# An antibody Fv against a Gemella DUF1292 protein

A methionine in a loop of the target, a DUF1292 domain-containing protein from Gemella, meets two heavy-chain loops of the starting antibody. Around it lie other hydrophobic residues and several acidic ones.

Target sequence: MISEKFKEYIFIDEENDIIKGRMVRYRFPNGYGASVIEGEDSYGLELLVLEFSESDYGDTATEFTDDVMGFIDDEELDEILERISRLGEDGKEDS

Starting Fv: VH: EVQLVESGGGVVQPGGSLRLSCAASGFTLSFSAMHWVRQAPGKGLEWVSVIGQTPSRKYYADSVKGRFSISRDDSKNSLYLQMNSLRTEDTALYYCAKQTGIRPSDHHSHYYFLYVWGQGTTVTVSS VL: QSVLTQPPSASGTPGQRVTISCSGSSSIIGRYGINWYQQLPGTAPKLLIYSDNNRPSGVPDRFSGSKSGTSASLAISGLQSEDEADYYCAAILSDGTGVFGGGTKLTVL

The predicted pose of the binder on its target:
């Protein structure tokens, strides 16, 4: 659940008693990120996309998705984090 | 609004092939596991296949394994089912469905379900 | 063969409470969240209940789900004529695959 490619974007890495497992959160410069968990009842790695517009922890309801992604392994994690790191690259109106 | 539209159904002889399409709108398909589910005339729902958030995560019902191939094209926001070596028992209405997972609130997230369904596309395998 | 077993039919009169059972092994019913789908004639399935007892937005509270041991149940209170449909229990397994029960045809007399 730690991506070597994206590990410098980790801002939370903790054991979590509620999920009975580990939670790792990533924050990318584009204002998006990921909450990745692996707990007693999880289906592989489970991931939520985060948006950092109103919370330092990130909000899970985003314009792209608000669903939990499950059944993820470590190789898939890198691919999904890459997609999240590129969200919003189609350009914002800056003016 | 989230929407799924299947197409590509038709009439084909046993041993033939068809490719079904499922066009997704209102959500980013690559962040969802996607399923095919079929229903033979007058029968119940039968799970057929799933593709995970990456193209390499594919699983099939035993009844179609080796004959059907699920795929997706994230650039077209579309899901596909390639059906080869078709048999009369493959005659059915084929649905695509989007998997939804329960949003974590620091709790377990082992609950998954099929929330959004298309209207289906009909496949008839007949001599 | 289906790992989830439903009675092929059920019936009730308007205003009654009807239950539809879904039986399976403890390794399925006890391990996975059981979902329920309604299929009105000529339409796609619609999610009624997810993860045993949760209702999606827009589903009336007269639909409820429960689970005990090797059996899950869908209950419909205050039965109405528009509840006449096919009902399926289902699960998403830990390998990401799905399973459906055989379905129950509910007739409102």
């Amino acid at each position: 659940m730690i991506s070597e490619k994206f590990k410098e974007y980790i801002f939370i890495d903790e054991e979590n008693d509620i999920i009975k497992g580990r939670m790792v959160r990533y924050r990318f410069p584009n204002g998006y990120g990921a909450s990745v968990i692996e707990g007693e009842d999880s289906y592989g790695l489970e991931l939520l996309v985060l948006e950092f517009s109103e919370s330092d922890y990130g909000d899970t309801a985003t314009e792209f998705t608000d669903d939990v992604m499950g059944f993820i392994d470590d190789e898939e994690l890198d691919e999904i984090l890459e997609r999240i790191s590129r969200l919003g690259e189609d350009g914002k109106e800056d003016s | 609004e989230v929407q799924l539209v299947e197409s590509g159904g038709g009439v084909v002889q046993p041993g033939g092939s068809l490719r079904l399409s499922c066009a997704a709108s209102g959500f980013t398909l690559s962040f969802s596991a996607m399923h095919w589910v079929r229903q033979a005339p007058g029968k119940g729902l039968e799970w057929v296949s799933v593709i995970g958030q990456t193209p390499s995560r594919k699983y099939y019902a035993d009844s179609v394994k080796g004959r059907f191939s699920i795929s997706r094209d994230d650039s077209k926001n579309s899901l596909y089912l390639q059906m080869n070596s078709l048999r009369t028992e493959d005659t059915a209405l084929y649905y695509c469905a989007k998997q939804t997972g329960i949003r974590p609130s620091d709790h377990h997230s082992h609950y998954y379900f099929l929330y959004v369904w298309g209207q289906g596309t009909t496949v008839t395998v007949s001599s | 063969q289906s790992v989830l077993t439903q009675p092929p039919s059920a019936s009730g009169t308007p205003g009654q409470r009807v239950t539809i059972s879904c039986s399976g092994s403890s390794s399925i019913i006890g391990r996975y969240g059981i979902n329920w789908y309604q299929q009105l004639p000529g339409t796609a399935p619609k999610l009624l209940i997810y993860s045993d007892n949760n209702r999606p937005s827009g589903v009336p509270d007269r639909f409820s789900g429960s689970k005990s041991g090797t059996s899950a149940s869908l209950a419909i209170s205050g039965l109405q004529s528009e509840d006449e449909a096919d009902y399926y229990c289902a699960a998403i397994l830990s390998d990401g695959t799905g399973v459906f029960g055989g379905g129950t045809k509910l007739t409102v007399l």

All structures and binding outcomes here are computer predictions, not measurements. H: and L: mark the antibody's heavy and light chains, each numbered sequentially, and unprefixed residues belong to the target. Each trial is compared with the parent, the best design so far.

## Trial 1: H:Thr54Ala + H:Arg57Met + L:Ser94Tyr

H:Thr54 hydrogen-bonds to Glu76, H:Arg57 forms a salt bridge with it, and L:Ser94 rests against Tyr43. The substitutions are predicted to weaken binding. Alanine and methionine keep only packing contacts, and the tyrosine makes little contact. Depriving Glu76 of both polar partners probably contributes.

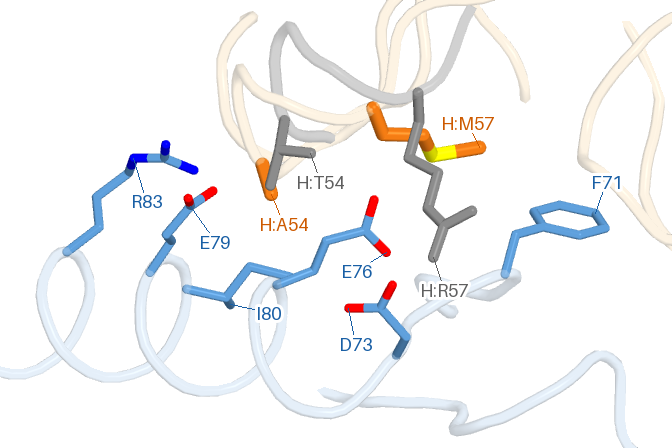
H:Thr54Ala and H:Arg57Met near Phe71, Glu76 and Glu79, with old side chains gray, new ones orange and target residues blue. Here and below, any dashes link polar atoms that lie close in one sampled model; the discussion ignores those that don't recur across predictions.

## Trial 2: H:Gly52Arg + H:Gln53Tyr + L:Gly33Asp

Neither glycine has a steady contact, while H:Gln53 touches Met69 and bonds through its backbone to Arg83. This set is predicted to improve binding and becomes the parent.

H:Arg52 takes over the Glu76 salt bridge from H:Arg57 and hydrogen-bonds to the Gly70 and Phe71 backbone. H:Tyr53 covers Met69, Ile72 and Ile80 and bonds to the Gly70 backbone, while the L:Asp33 backbone bonds to Tyr43. Pairing exposed backbone while covering hydrophobic surface plausibly helps, though the credit cannot be divided.

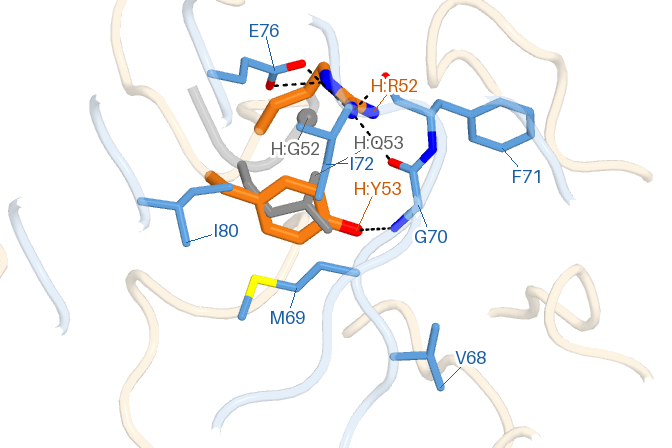
H:Gln53Tyr and H:Gly52Arg beside Met69, Gly70, Phe71 and Glu76.

## Trial 3: H:Thr28Ile + H:Phe31Ile + H:Pro55Trp

H:Thr28 touches Phe64 and shares a backbone hydrogen bond with it, and H:Pro55 grazes Arg83. H:Phe31 sits among Val49, Phe64, Thr65, Met69, Arg83, Ile84 and Leu87. Binding is predicted to weaken. H:Ile31 retains only Met69 and Arg83, H:Ile28 reaches Leu87 but loses the backbone bond, and the tryptophan adds little. Isoleucine may be too small to replace the ring.

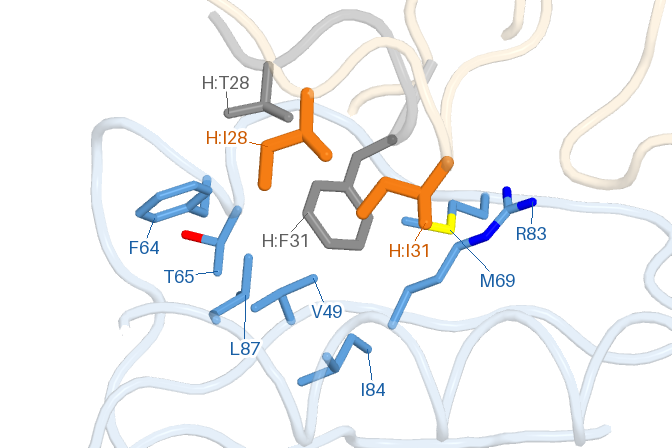
H:Phe31Ile and H:Thr28Ile with Val49, Phe64, Met69 and Leu87.

## Trial 4: H:Pro104Glu + L:Tyr32Lys

H:Pro104 has no steady contact, and L:Tyr32 only brushes Tyr43. The pair is predicted to strengthen binding and is carried forward. Neither new side chain gains a contact, although H:Arg103 now meets Leu48 and L:Ile92 meets Phe71. The benefit may be indirect, through loop shape or overall charge.

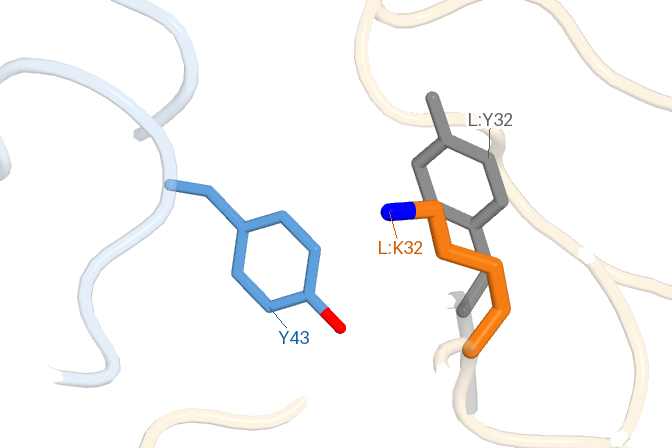
L:Tyr32Lys near Tyr43.

## Trial 5: H:Arg52Gly + H:Tyr53Gln + H:Gln99Phe

H:Arg52 engages Phe71 and Glu76, H:Tyr53 covers Met69, Ile72 and Ile80, and H:Gln99 skims Asp67 and Phe71. Predicted binding is about unchanged, so the parent stays. Restoring the two original residues sheds contacts, but H:Phe99 lies against Phe71, H:Thr54 bonds to Glu76 and H:Arg57 bonds to the Phe71 backbone. These gains may offset the losses.

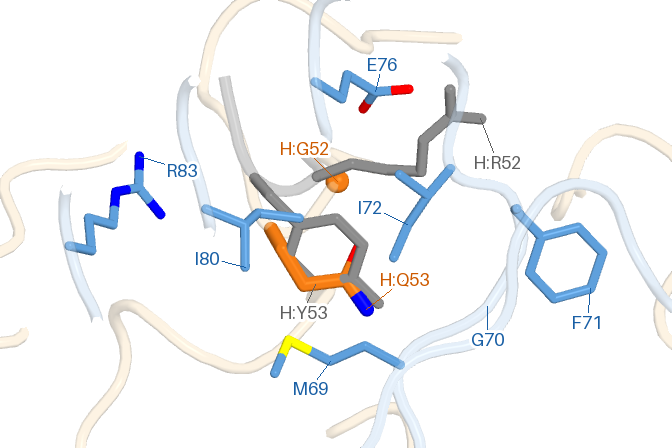
H:Tyr53Gln and H:Arg52Gly with Met69, Phe71, Ile72 and Glu76.

## Trial 6: H:Phe31Val + H:Arg52Met + L:Ser94Trp

H:Phe31 fills its hydrophobic patch, H:Arg52 bonds to Phe71 and Glu76, and L:Ser94 grazes Phe71. Together the substitutions are predicted to impair binding. Valine keeps only Phe64, Thr65 and Met69, and methionine touches Phe71 without any polar bond. Either loss could outweigh the tryptophan's new contact with Tyr43.

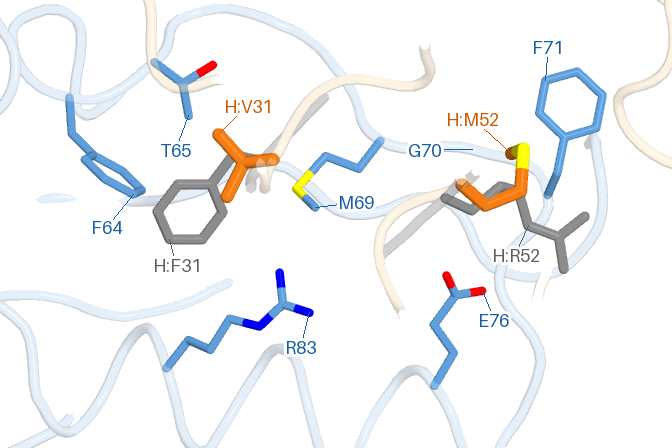
H:Phe31Val and H:Arg52Met with Phe64, Met69, Phe71 and Glu76.

## Trial 7: H:Thr100Ile + L:Asp33Ser

H:Thr100 lightly touches Asp67, as L:Asp33 does Tyr43. The prediction is weaker binding. Both replacements make the same faint contacts, which leaves the decline unexplained.

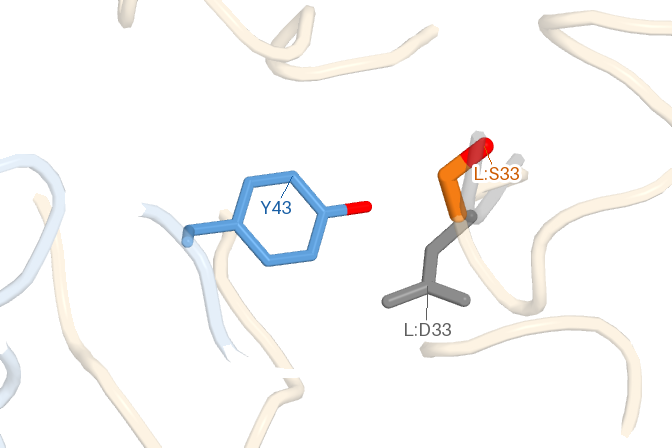
L:Asp33Ser near Tyr43.

## Trial 8: H:Tyr53Phe + H:Lys98Arg + L:Gly96Leu

H:Tyr53 lies on Met69, Ile72 and Ile80, H:Lys98 forms a salt bridge with Asp67, and L:Gly96 brushes Phe71. This combination is predicted to weaken binding greatly. Leucine gains Phe71, but phenylalanine loses Ile72, arginine fails to keep the salt bridge, and the H:Gly101 backbone bond to Val68 disappears. Even conservative swaps can apparently upset this geometry.

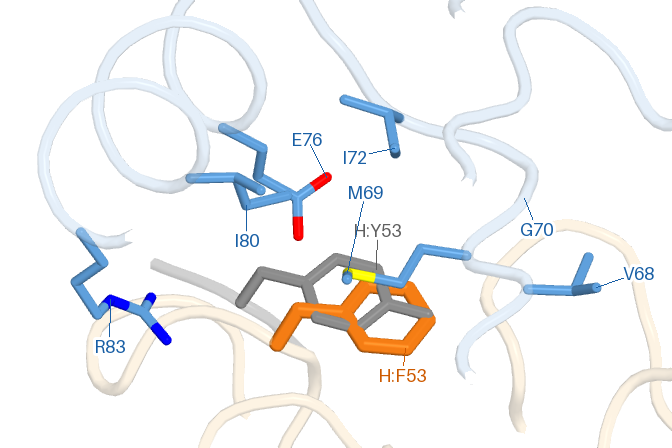
H:Tyr53Phe with Met69, Gly70, Ile72 and Ile80.

## Trial 9: H:Tyr53Arg + H:His108Val + L:Arg31Gly

H:Tyr53 covers the Met69 patch, while H:His108 and L:Arg31 only skim Ile18 and Tyr43, respectively. Binding is predicted to be severely impaired. The model cannot place the antibody reliably, so no new contacts can be read. A positive charge on hydrophobic surface near Arg83 is one possible cause.

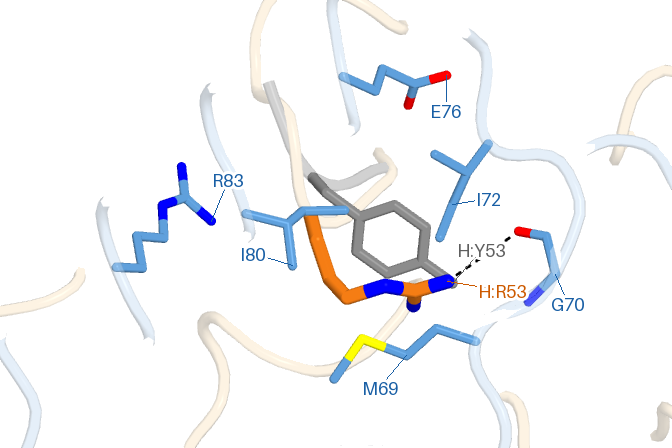
H:Tyr53Arg with Met69, Ile72, Ile80 and Arg83.

## Trial 10: H:Gln99Glu + H:His108Phe

H:Gln99 sits loosely by Asp67 and Phe71, and H:His108 by Ile18. These substitutions are predicted to improve binding, giving a new parent.

Glutamate stays peripheral, whereas H:Phe108 settles against Asn16, Ile18 and Ile19. A nonpolar ring should suit those isoleucines, making it the likelier contributor, though it is not tested alone. H:Arg52 also loses its Glu76 salt bridge and moves its backbone partner from Phe71 to Gly70.

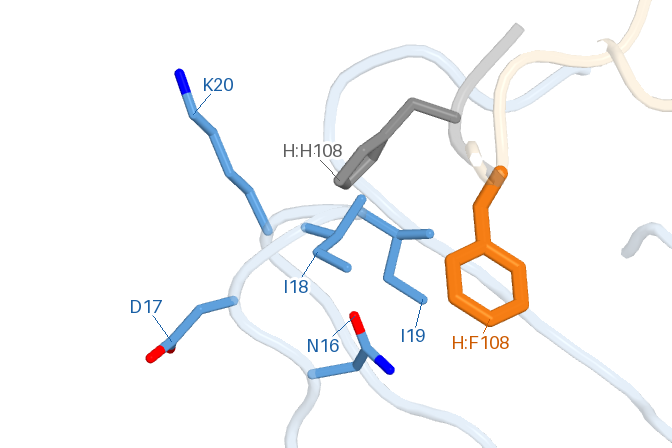
H:His108Phe with Asn16, Ile18 and Ile19.

## Trial 11: H:Ser30Gln + H:Tyr53Lys + L:Leu93Ile

H:Ser30 touches Arg83 and bonds to it through the backbone, and L:Leu93 grazes Phe71. H:Tyr53 spans Met69, Ile72, Glu76 and Ile80 and bonds to Gly70. The set is predicted to weaken binding sharply. Glutamine keeps the backbone bond and isoleucine stays marginal. Lysine retains Met69 and Ile80 but loses the Gly70 bond and brings its charge close to Arg83, where repulsion is likely.

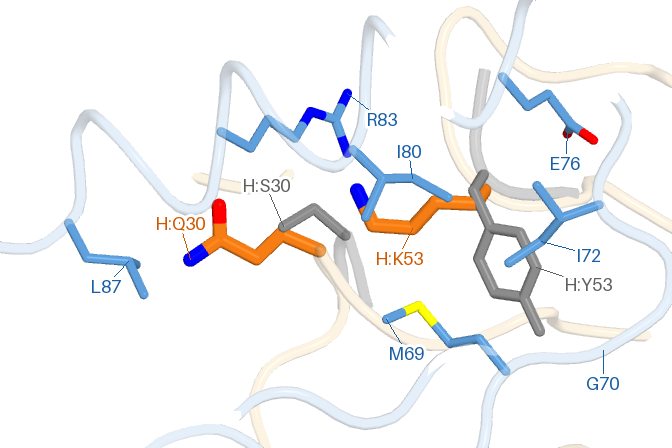
H:Tyr53Lys and H:Ser30Gln with Met69, Ile80 and Arg83.

## Trial 12: H:Tyr53Gly + H:Ile102Val

H:Tyr53 occupies the same patch, and H:Ile102 brushes Val68. A large loss of binding is predicted. Valine behaves much like isoleucine, but glycine keeps only the backbone bond to Arg83. Uncovering Met69, Ile72 and Ile80 is the probable cost.

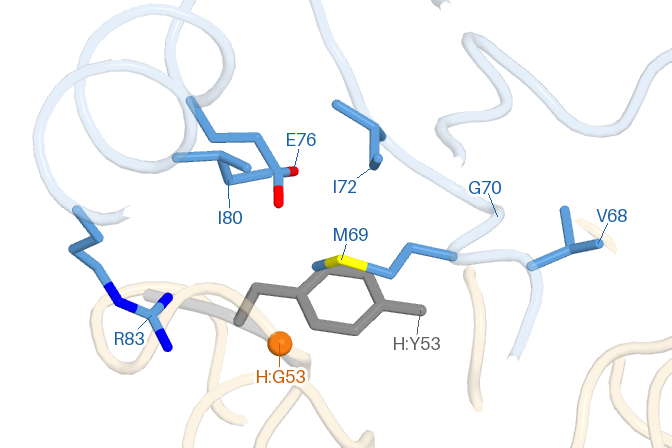
H:Tyr53Gly with Met69, Gly70, Ile72 and Ile80.

## Trial 13: H:Thr54Asn + H:Gly101Tyr

H:Thr54 rests against Glu76 and Glu79, and H:Gly101 pairs backbone to backbone with Val68. The two changes are predicted to impair binding severely. No dependable binding arrangement emerges. A tyrosine may not fit where the backbones approach so closely, but the asparagine could also be responsible.

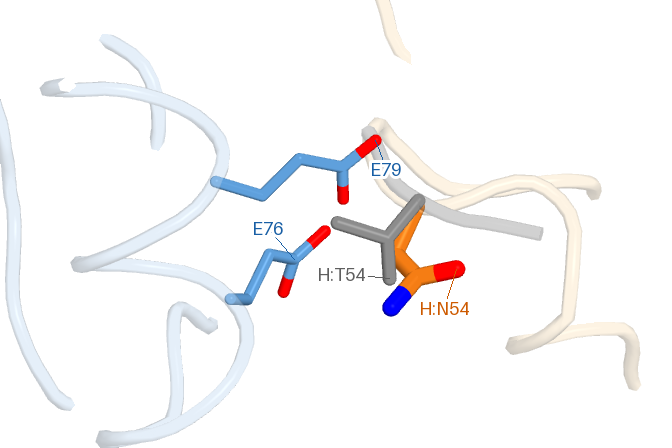
H:Thr54Asn beside Glu76 and Glu79.

## Trial 14: H:Thr28Ser + H:Pro55His + H:Ile102Val

The old residues lightly touch Phe64, Glu79 and Val68, respectively. Predicted binding hardly moves, and the parent is kept. Serine and valine remain marginal, and histidine has no steady contact. The apparent tolerance of H:Ile102Val points further toward H:Tyr53Gly as the problem in trial 12.

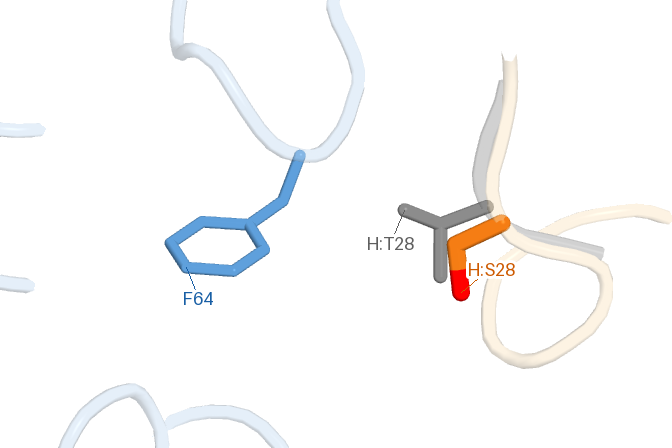
H:Thr28Ser near Phe64.

## Trial 15: H:Phe31Val + H:His110Trp

H:Phe31 reaches from Val49 to Leu87, while H:His110 touches Ile37, Glu46 and Val68 and hydrogen-bonds to Glu46. Binding is predicted to weaken greatly. Valine holds only Thr65 and Met69, and tryptophan keeps the packing but loses the hydrogen bond. Both losses may matter.

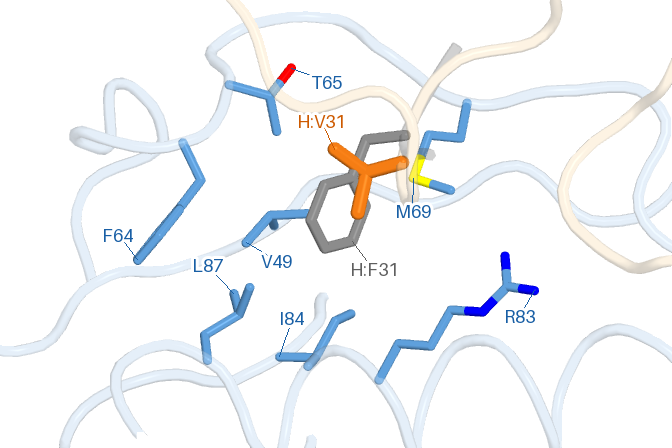
H:Phe31Val with Val49, Thr65, Met69 and Leu87.

## Trial 16: H:Arg52Val + H:Ile102Phe

H:Arg52 bonds to the Gly70 backbone and leans on Phe71, and H:Ile102 skims Val68. The pair is predicted to impair binding markedly. Valine loses both interactions, phenylalanine gains nothing, and L:Asp33 loses a hydrogen bond to Tyr43. The missing arginine contacts may contribute, although trial 5 suggests they can be compensated.

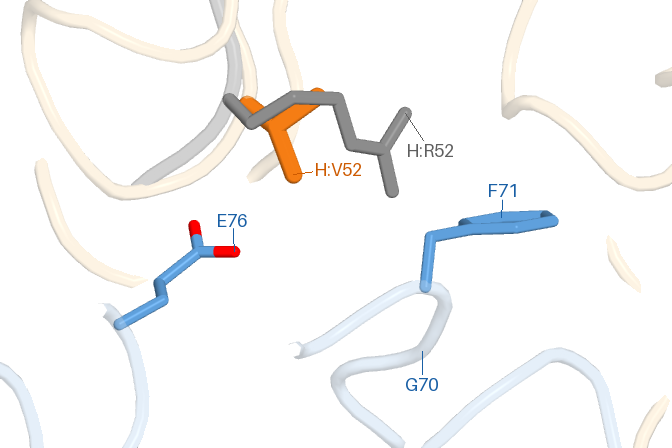
H:Arg52Val with Gly70, Phe71 and Glu76.

## Trial 17: H:Thr54His + H:Thr100Leu + H:Arg103Asp

H:Thr54 contacts Glu76 and Glu79, H:Thr100 grazes Asp67, and H:Arg103 grazes Leu48 and Val68. Weaker binding is predicted. Yet histidine adds Glu75, leucine closes on Asp67, and aspartate meets Val68. The contacts do not explain the decline, though swapping a positive charge for a negative one against an acidic target might.

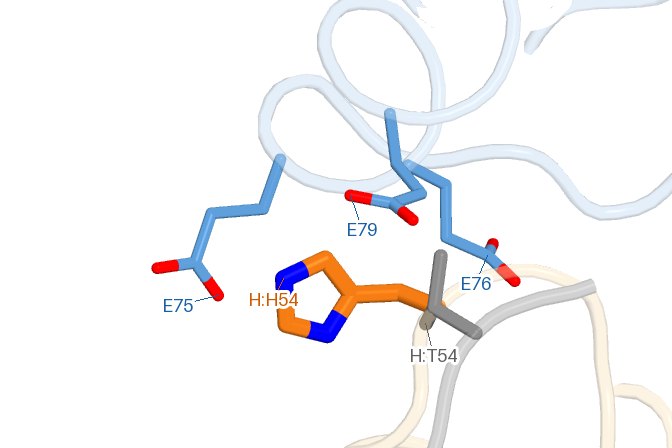
H:Thr54His with Glu75, Glu76 and Glu79.

## Trial 18: H:Phe31Asp + H:Arg103Tyr

H:Phe31 is nested in its hydrophobic patch, and H:Arg103 sits loosely by Leu48 and Val68. These substitutions are predicted to weaken binding drastically. Tyrosine fits more closely against Leu48 and Val68, but aspartate only brushes Met69 and Arg83. A small, charged side chain is probably a poor match for so much nonpolar surface.

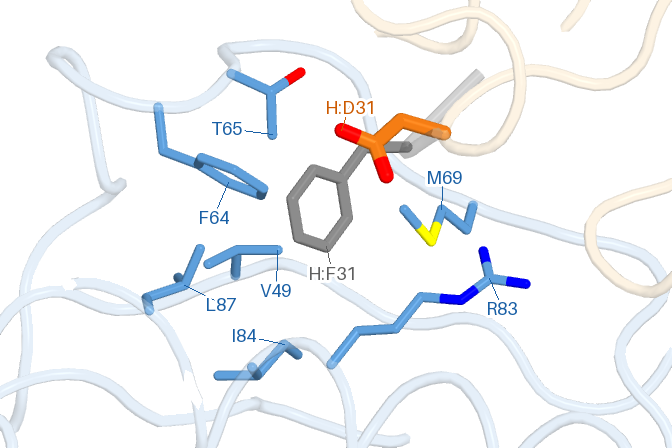
H:Phe31Asp with Val49, Met69, Arg83 and Ile84.

## The resulting design

The best design comes from trial 10 and carries H:Gly52Arg + H:Gln53Tyr + H:Gln99Glu + H:Pro104Glu + H:His108Phe + L:Tyr32Lys + L:Gly33Asp. It is predicted to bind far more strongly than the starting Fv, and its interface is modelled with confidence.

Final Fv: VH: EVQLVESGGGVVQPGGSLRLSCAASGFTLSFSAMHWVRQAPGKGLEWVSVIRYTPSRKYYADSVKGRFSISRDDSKNSLYLQMNSLRTEDTALYYCAKETGIRESDHFSHYYFLYVWGQGTTVTVSS VL: QSVLTQPPSASGTPGQRVTISCSGSSSIIGRKDINWYQQLPGTAPKLLIYSDNNRPSGVPDRFSGSKSGTSASLAISGLQSEDEADYYCAAILSDGTGVFGGGTKLTVL

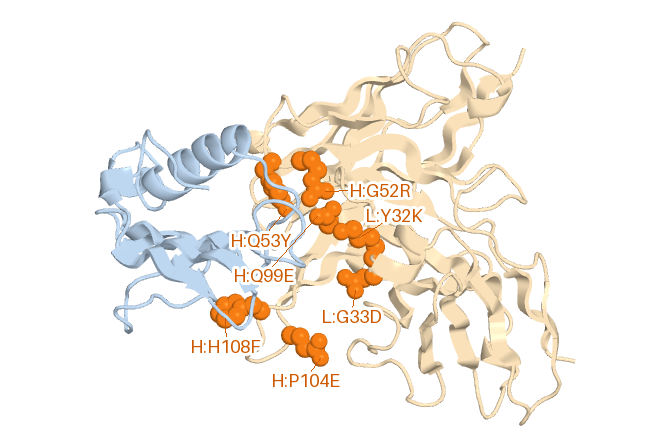
The whole final complex, with the target pale blue, the antibody pale orange and side chains that differ from the start as orange spheres.

## What the predictions favor

The predictions favor aromatic rings on both sides of Met69: H:Phe31 toward Val49, Phe64, Ile84 and Leu87, and H:Tyr53 toward Ile72 and Ile80. H:Phe108 covers a separate patch at Ile18 and Ile19, and H:Tyr112 lies against Tyr43 and the Val68 to Phe71 loop.

That loop's backbone suits hydrogen-bonding partners, supplied by H:Arg52, H:Tyr53, H:Arg57 and H:Gly101. The acidic residues suit positive charges or hydrogen-bond donors: H:Arg57 for Asp73 and Glu76, H:Lys98 for Asp67, and H:His110 and H:Tyr112 for Glu46.

The predictions argue against smaller or charged residues at H:31, glycine or positive charge at H:53, and possibly bulk at H:101. Every trial changes several positions, so these preferences are inferences, best supported at H:31 and H:53, where the pattern recurs.